The starting design is a 66-residue minibinder against bacterial peptide deformylase, the enzyme that removes the formyl group from newly made proteins.

Target sequence: MAKQLRIYHYPHPVLKQQAQPVSNIADKQIQTFIDDLAHTCELAKGMGIAAPQVGYSLRIFILMSHPNPRYPYAPVMPTTAVINPEIIEYGSQQISDWEGCLSIPDKRGQVPRSETIYVKYTDRYGEEVFADFEGFIARVFQHEYDHLQGTMFFERMKENRLYTNVEFHKIIGQ

Starting design: NPLPPGFKPFTPEQEELMMKPYLEQLREHLSNLSEEELEFFIELVGPEMREDWLELVEEIREEREQ

In silico complex, binder last:
């Protein structure tokens, strides 16, 4: 039913492009793509994935969240398709925390993000959503939003220091 | 960019057309990086097309040694 899509790796140029708005959200091909994107994220055990990561320069990403060994405090969130998003306001407080990317396998870094954001997006049903996000969900939203502008997490890092998954688990005691 | 029929990944031909102008821009950018920054780039490169990206870095290093 849903297909697993290919995940492209940095520095593939599709990851560096400005993604295009979706004009017909109800289009059957768009709805099928949303299902495939969400399925791909789930199989990869990601907390989110952006359309450019699977080779489509579209302003769509998936948010999903659940507790796991690396983020035991992650809230449970229904799988959410975010279309044509805009971050209207970034909160002034920045918090650094670990991020990794499906397009940069086996690497993690410390990335400062706004603790809170106020956003607008269209859901998969065509309805406009305004939301305040905080903490982990705000971090994932900002990470996926950056993909739509061709920005990778390492470009936000204050120090050019990457850690393998093995190194990361040693640091966090897991 | 219009969606390809059936939402397929890029063909090898489409990949090549995208890559040529991008490689020129990337080569110029990488040529201006310090050795430490080049090593950071190497750490970022995933397994797909890794040989091509490492070859590019090696060419830049060789040019610096001349």
């Amino acid at each position: 039913m849903a297909k697993q899509l290919r995940i492209y790796h940095y520095p593939h140029p599709v990851l560096k492009q400005q993604a295009q708005p979706v004009s017909n959200i109800a289009d059957k091909q768009i709805q099928t793509f949303i299902d495939d994107l969400a399925h791909t994220c789930e199989l990869a055990k990601g907390m989110g994935i952006a359309a450019p990561q699977v080779g489509y320069s579209l302003r769509i990403f998936i948010l999903m969240s659940h507790p796991n060994p690396r983020y035991p405090y992650a809230p449970v969130m229904p799988t959410t398709a975010v279309i044509n998003p805009e971050i209207i306001e970034y909160g002034s407080q920045q918090i650094s925390d670990w991020e990794g990317c499906l397009s940069i396998p086996d690497k993690r870094g410390q990335v400062p993000r706004s603790e809170t954001i106020y956003v607008k997006y269209t859901d998969r049903y065509g309805e406009e959503v305004f939301a305040d996000f905080e903490g982990f969900i705000a971090r994932v939203f900002q990470h996926e939003y950056d993909h739509l502008q061709g920005t990778m997490f390492f470009e936000r890092m204050k120090e050019n220091r990457l850690y393998t998954n093995v190194e990361f688990h040693k640091i966090i005691g897991q | 960019n219009p969606l390809p029929p059936g939402f397929k990944p890029f063909t090898p031909e489409q990949e090549e057309l995208m890559m040529k102008p991008y490689l020129e821009q990337l080569r110029e950018h990488l040529s201006n990086l310090s050795e430490e920054e080049l090593e950071f780039f190497i750490e970022l490169v995933g397994p797909e097309m890794r040989e091509d990206w490492l070859e590019l870095v090696e060419e830049i290093r060789e040019e610096r040694e001349q």

The binder's opening loop lays F7 against target I30 and Y56, and F10 against target Y8, H12 and V14. Its first helix covers the target around P13, while its second sets F40 and L44 on target F154 and L162. The loop that follows runs past target H9 and P11. All structures and effects here come from comparing computed models, and none is measured. Mutations always refer to the binder.

## Mutant 1: F7I/L44Y

Loop residue F7 rests on target Q29, I30, F33 and Y56, and L44 in helix 2 sits among target Y10, I104, F154 and L162. This variant, set against the starting design, is predicted to be a much weaker binder. It finds no reliable placement. Tyrosine may be too large for the leucine's site, but either mutation could be responsible.

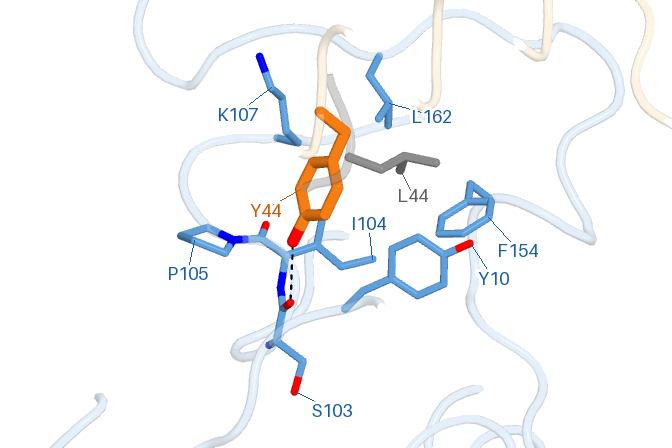
L44Y near target Y10, I104, F154 and L162, with the old side chain gray, the new one orange and target residues blue. Throughout, dashed lines are the polar contacts of just the one model drawn; the text goes by what most predictions agree on, which may be fewer bonds.

## Mutant 2: K8F/F41V

The backbone of loop residue K8 hydrogen-bonds to target Y56, and F41 in helix 2 lies on target Y10 and P11. With K8F/F41V in place, the binder is expected to hold the target far more loosely. Its position becomes uncertain, so contacts cannot explain the loss.

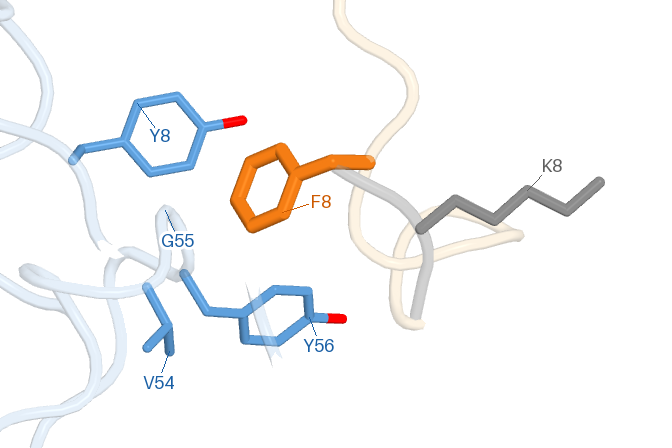
K8F beside target Y8, G55 and Y56.

## Mutant 3: F10Y

In the opening loop, F10 touches target Y8, H12, V14 and G55. Here's the takeaway for F10Y: predicted binding improves. The tyrosine keeps the contact with target V14 and hydrogen-bonds to target Q17. The loop also resettles, with binder G6 bonding to the backbone of target S57 and binder P9 replacing F7 against target Y56. The gain may come from the hydroxyl or from this rearrangement. F10Y is carried forward.

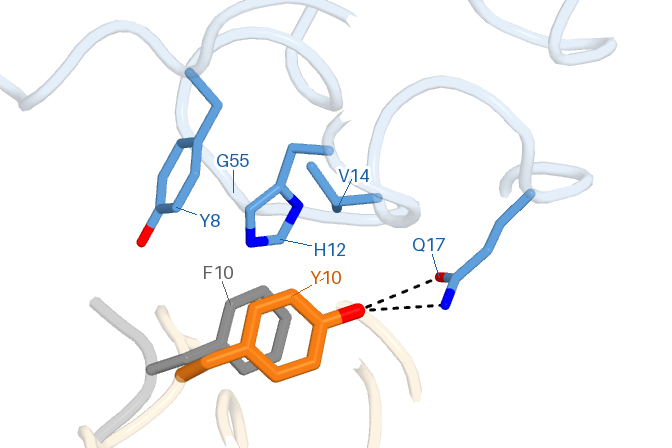
F10Y among target Y8, H12, V14 and Q17.

## Mutant 4: Q14E/E15S

In helix 1, Q14 has no stable partner, while E15 forms a salt bridge with target R6 and a hydrogen bond with target H12. Here is the call for Q14E/E15S: modelled binding is sharply down. No dependable pose emerges. A short, neutral serine probably cannot replace the glutamate, though its effect is not isolated.

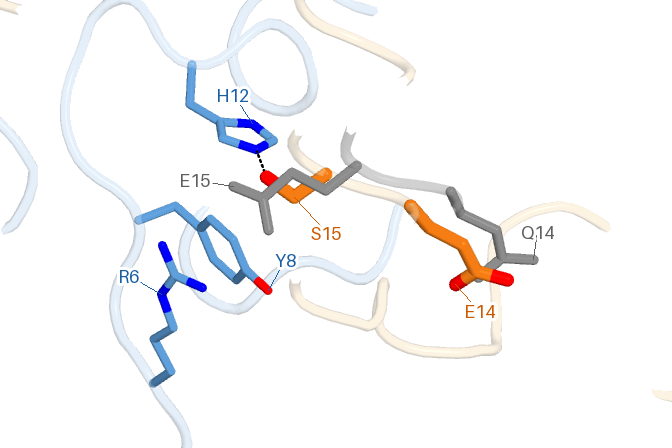
Q14E/E15S near target R6, Y8 and H12.

## Mutant 5: K8Y/E15R

K8 now only grazes target G55 and Y56, and E15 engages target R6 and H12. The K8Y/E15R variant, set against the running best, is a far weaker binder in the prediction. The complex is poorly defined. Arginine might be repelled by target R6, and the added ring at position 8 could also interfere.

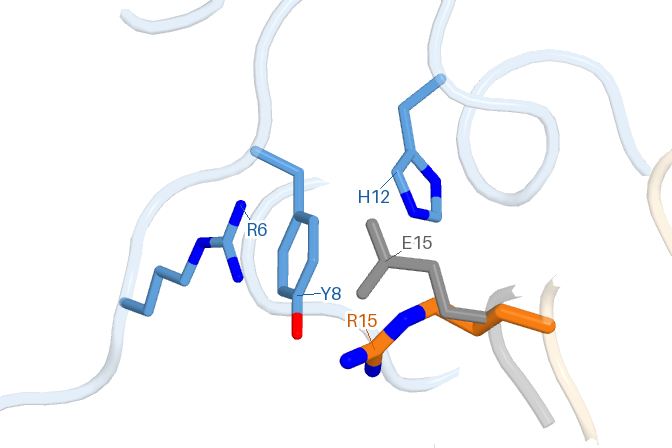
E15R with target R6, Y8 and H12.

## Mutant 6: F41L/E43W

In helix 2, F41 contacts target Y10 and P11, and the backbone of E43 bonds to target K107. Once both mutations are made, the binder is predicted to bind much more loosely. It has no trustworthy pose, and this pair alone cannot show which mutation matters.

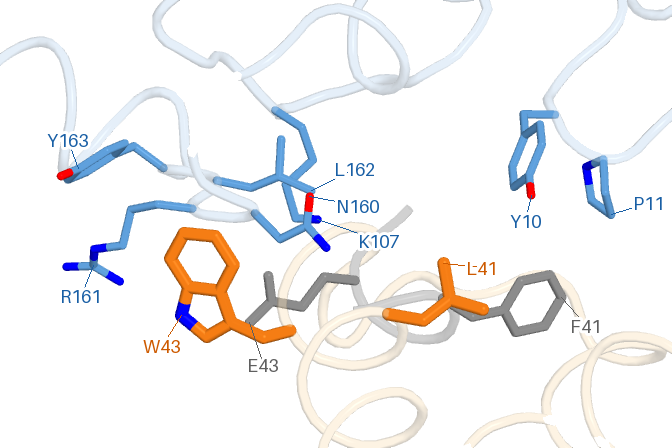
F41L/E43W laid onto the earlier design's pose, near target Y10, P11, K107 and L162.

## Mutant 7: M49Y

M49, in the loop after helix 2, makes no lasting contact with the target. The takeaway for M49Y is that computed binding improves. The new ring lies against target H9, Y10 and P11. Nearby, binder G46 gains a backbone hydrogen bond with target Y10, binder E48 trades its salt bridge to target R6 for a hydrogen bond to target H9, and binder F41 shifts from target P11 to F154. The broad ring plausibly covers unused surface and steadies the loop. M49Y joins F10Y in the running best.

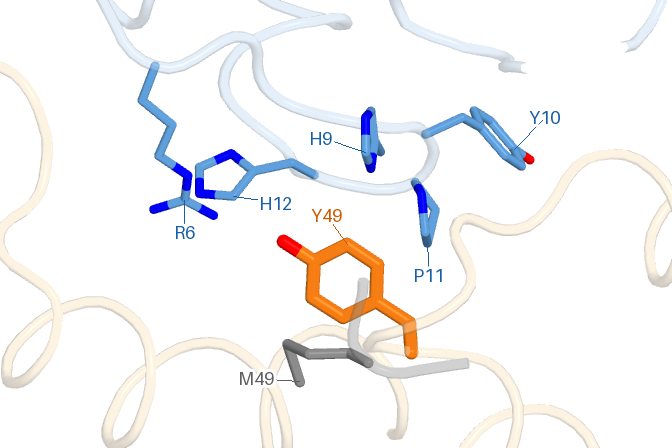
M49Y against target H9, Y10, P11 and H12.

## Mutant 8: N1L/E43W

N1, at the binder's tip, has no regular contact, and E43 brushes target K107 and L162. The call for N1L/E43W is that predicted binding is far down. No clear placement results. E43W is shared with mutant 6, which casts suspicion on the bulky tryptophan without isolating it.

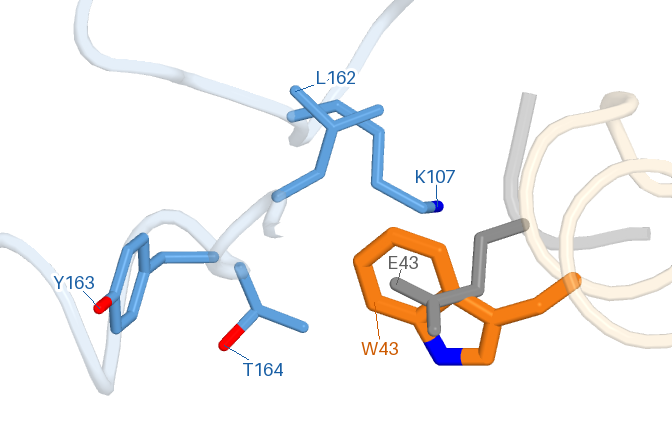
E43W beside target K107, L162 and Y163.

## Mutant 9: G6Q/E37I

Loop residue G6 lightly touches target Y56 and S57, while E37 in helix 2 lacks a steady partner. Set against the running best, G6Q/E37I is modelled as a much weaker binder. Its docking is uncertain. The loop may need glycine's flexibility, or the helix may suffer from the isoleucine.

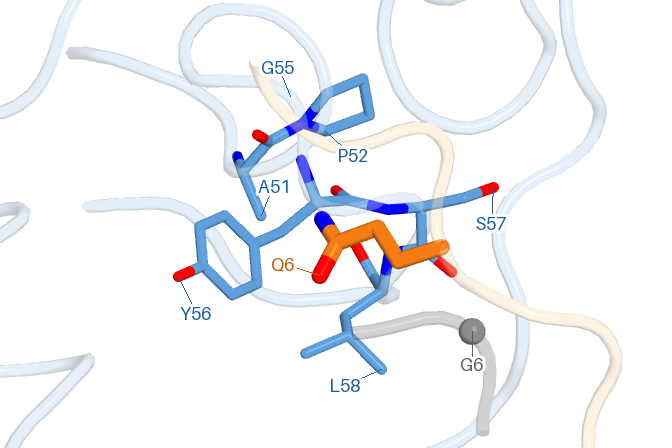
G6Q laid onto the earlier design's pose, near target Y56, S57 and L58.

## Mutant 10: F40H

F40 in helix 2 presses against target F154, N160 and L162. With F40H, the binder is expected to bind far more loosely. This mutation alone removes any convincing pose, probably because the smaller, more polar histidine suits the largely hydrophobic patch poorly.

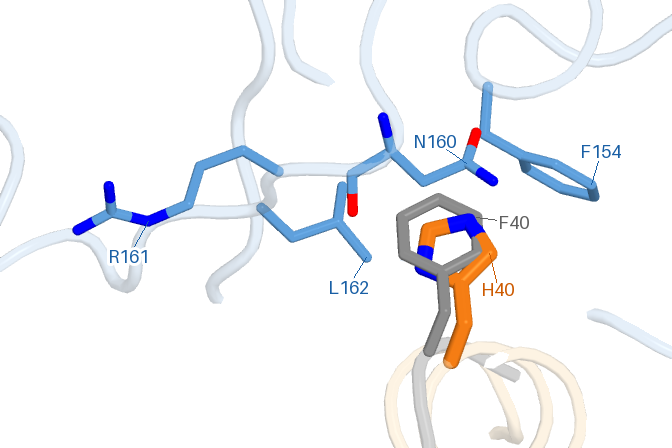
F40H with target F154, N160 and L162.

## Mutant 11: E48V

Loop residue E48 leans on target H9 and hydrogen-bonds to it. Here's the takeaway for E48V: predicted binding deteriorates greatly. Valine makes no stable contact, and binder V45 and G46 both lose their hold on target Y10. The glutamate therefore seems to help position the whole loop.

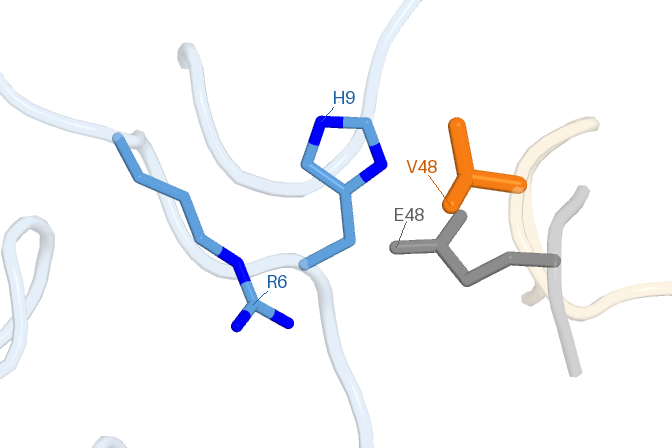
E48V near target R6 and H9.

## Mutant 12: F7M

In the opening loop, F7 now rests on target I30, Y56 and L58. Here is the call for F7M: computed binding is about flat. Methionine only skims target G55, Y56 and S57, suggesting that the ring's packing adds little. The running best keeps F7.

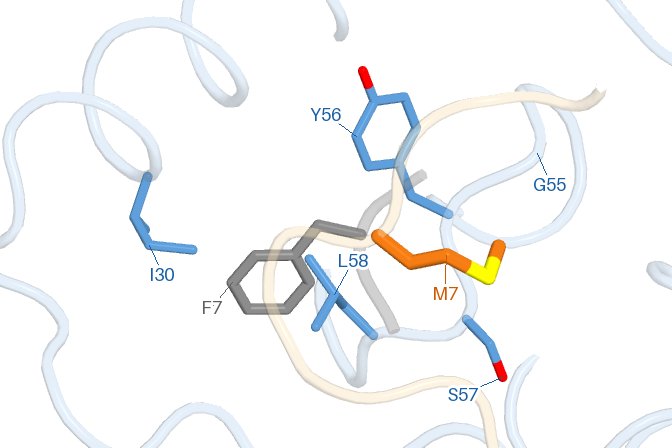
F7M among target I30, Y56, S57 and L58.

## Mutant 13: K8G/F41L

K8 makes only glancing contact with target G55, and F41 lies on target Y10 and F154. The K8G/F41L variant, set against the running best, is a stronger predicted binder. The backbone of G8 hydrogen-bonds to target G55 and Y56, while L41 retains target F154. Binder Y10 gains contacts with target Y8 and G55, and binder W53 reaches target Y10. Glycine may let the loop lie closer, but the credit cannot be divided. Both mutations are carried forward, and leucine's acceptance here points further toward E43W as the trouble in mutant 6.

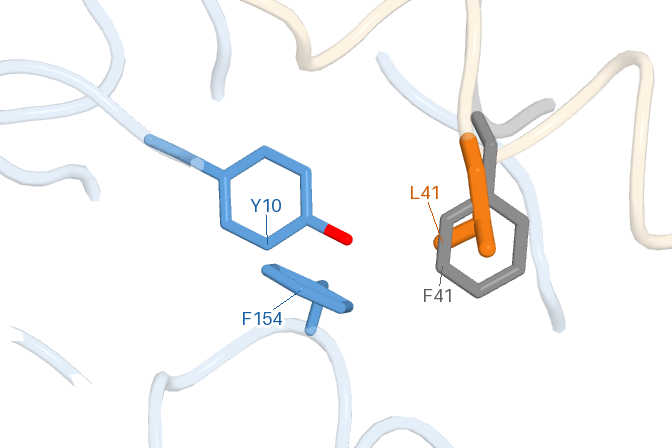
F41L with target Y10 and F154.

## Mutant 14: L17E/E43R

L17 in helix 1 has no consistent contact, and E43 sits at the edge of target K107 and L162. Once L17E/E43R is introduced, the modelled binder holds the target much more loosely. Neither position changes partners, although binder M19 loses target H12 and binder F40 loses target M157. These shifts hardly explain so large a drop. Repulsion between arginine and target K107 is one possibility.

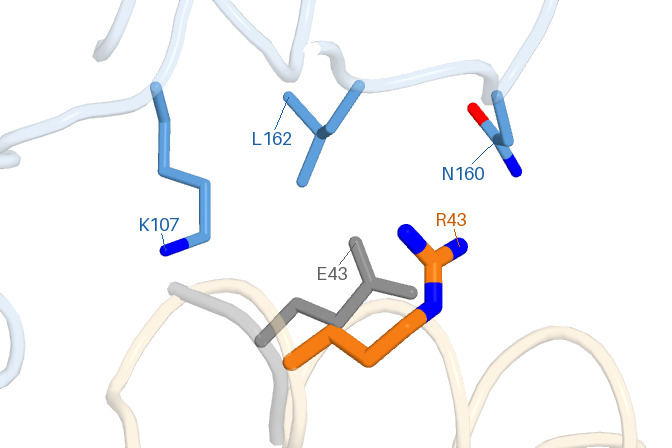
E43R beside target K107, N160 and L162.

## Mutant 15: Y10F

Binder Y10 lies against target Y8 and H12 and hydrogen-bonds to the backbone of target G55. The takeaway for Y10F is that predicted binding holds roughly steady. Phenylalanine keeps the packing and a backbone bond to target Y8. The hydroxyl, helpful earlier, appears dispensable in this later setting. The running best retains tyrosine.

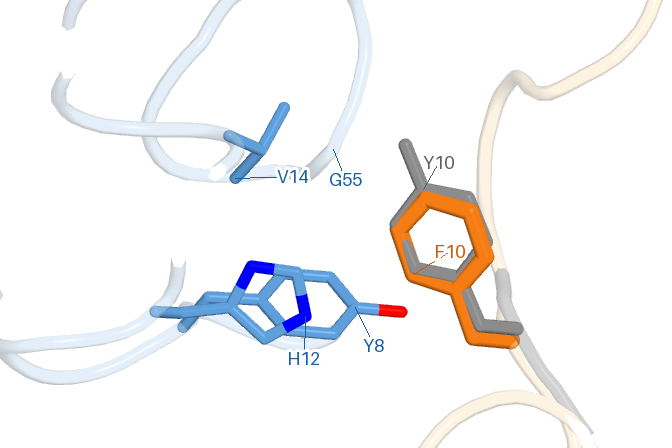
Y10F near target Y8, H12 and G55.

## Mutant 16: E48P

E48 still rests on target H9 and hydrogen-bonds to it. Here is the call for E48P: expected binding is steeply down. Proline scarcely reaches target R6 and H9, and binder G46 and W53 lose their contacts with target Y10. As with valine, removing the bond to target H9 seems to unseat the loop.

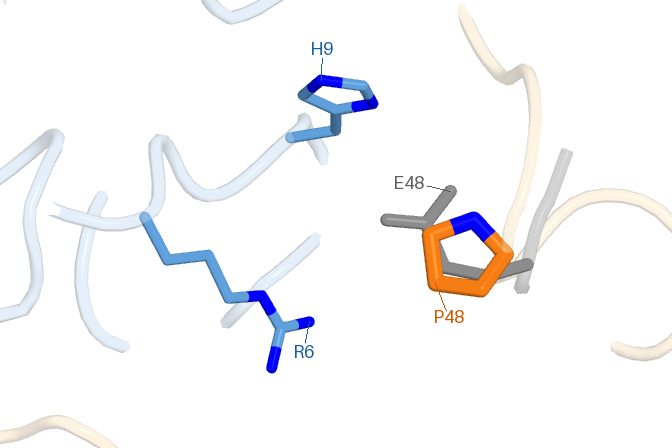
E48P with target R6 and H9.

## What the target wants

The best design carries K8G/F10Y/F41L/M49Y. It has a confidently modelled interface and is predicted to bind far better than the start.

Final design: NPLPPGFGPYTPEQEELMMKPYLEQLREHLSNLSEEELEFLIELVGPEYREDWLELVEEIREEREQ

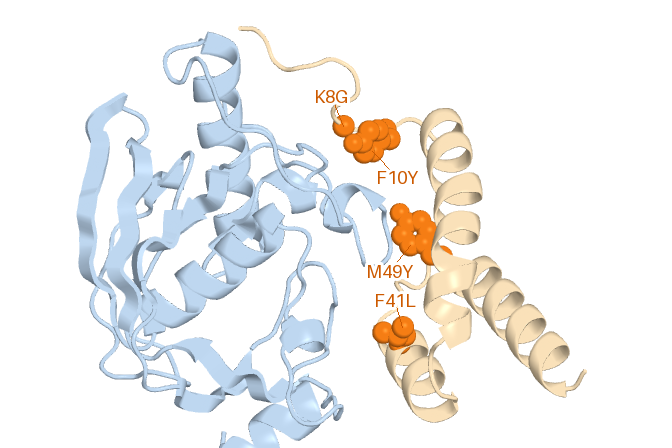
The whole final complex, with the target pale blue, the binder pale orange and side chains that differ from the start as orange spheres.

The predictions favor a binder that wraps the target's stretch from Y8 to P13. On one side, they favor tyrosine at binder position 49 and glutamate at 48, which accompany a backbone bond from binder G46 to target Y10. On the other, they accept either phenylalanine or tyrosine at binder position 10. They also appear to prefer glutamate at 15, facing target R6 and H12, though that evidence comes from paired mutations.

The patch around target F154 and L162 appears to want hydrophobic side chains, supplied by binder F40, L41 and L44, with the clearest evidence for F40. Leucine at 41 is favored together with glycine at 8, whose backbone meets target G55 and Y56. Binder position 7 tolerates methionine.

The clearest things to avoid in the binder, by these predictions, are histidine at 40 and valine or proline at 48. Aromatic residues at 8, serine or arginine at 15, tryptophan or arginine at 43 and tyrosine at 44 also warrant caution, although each is seen only alongside a second mutation.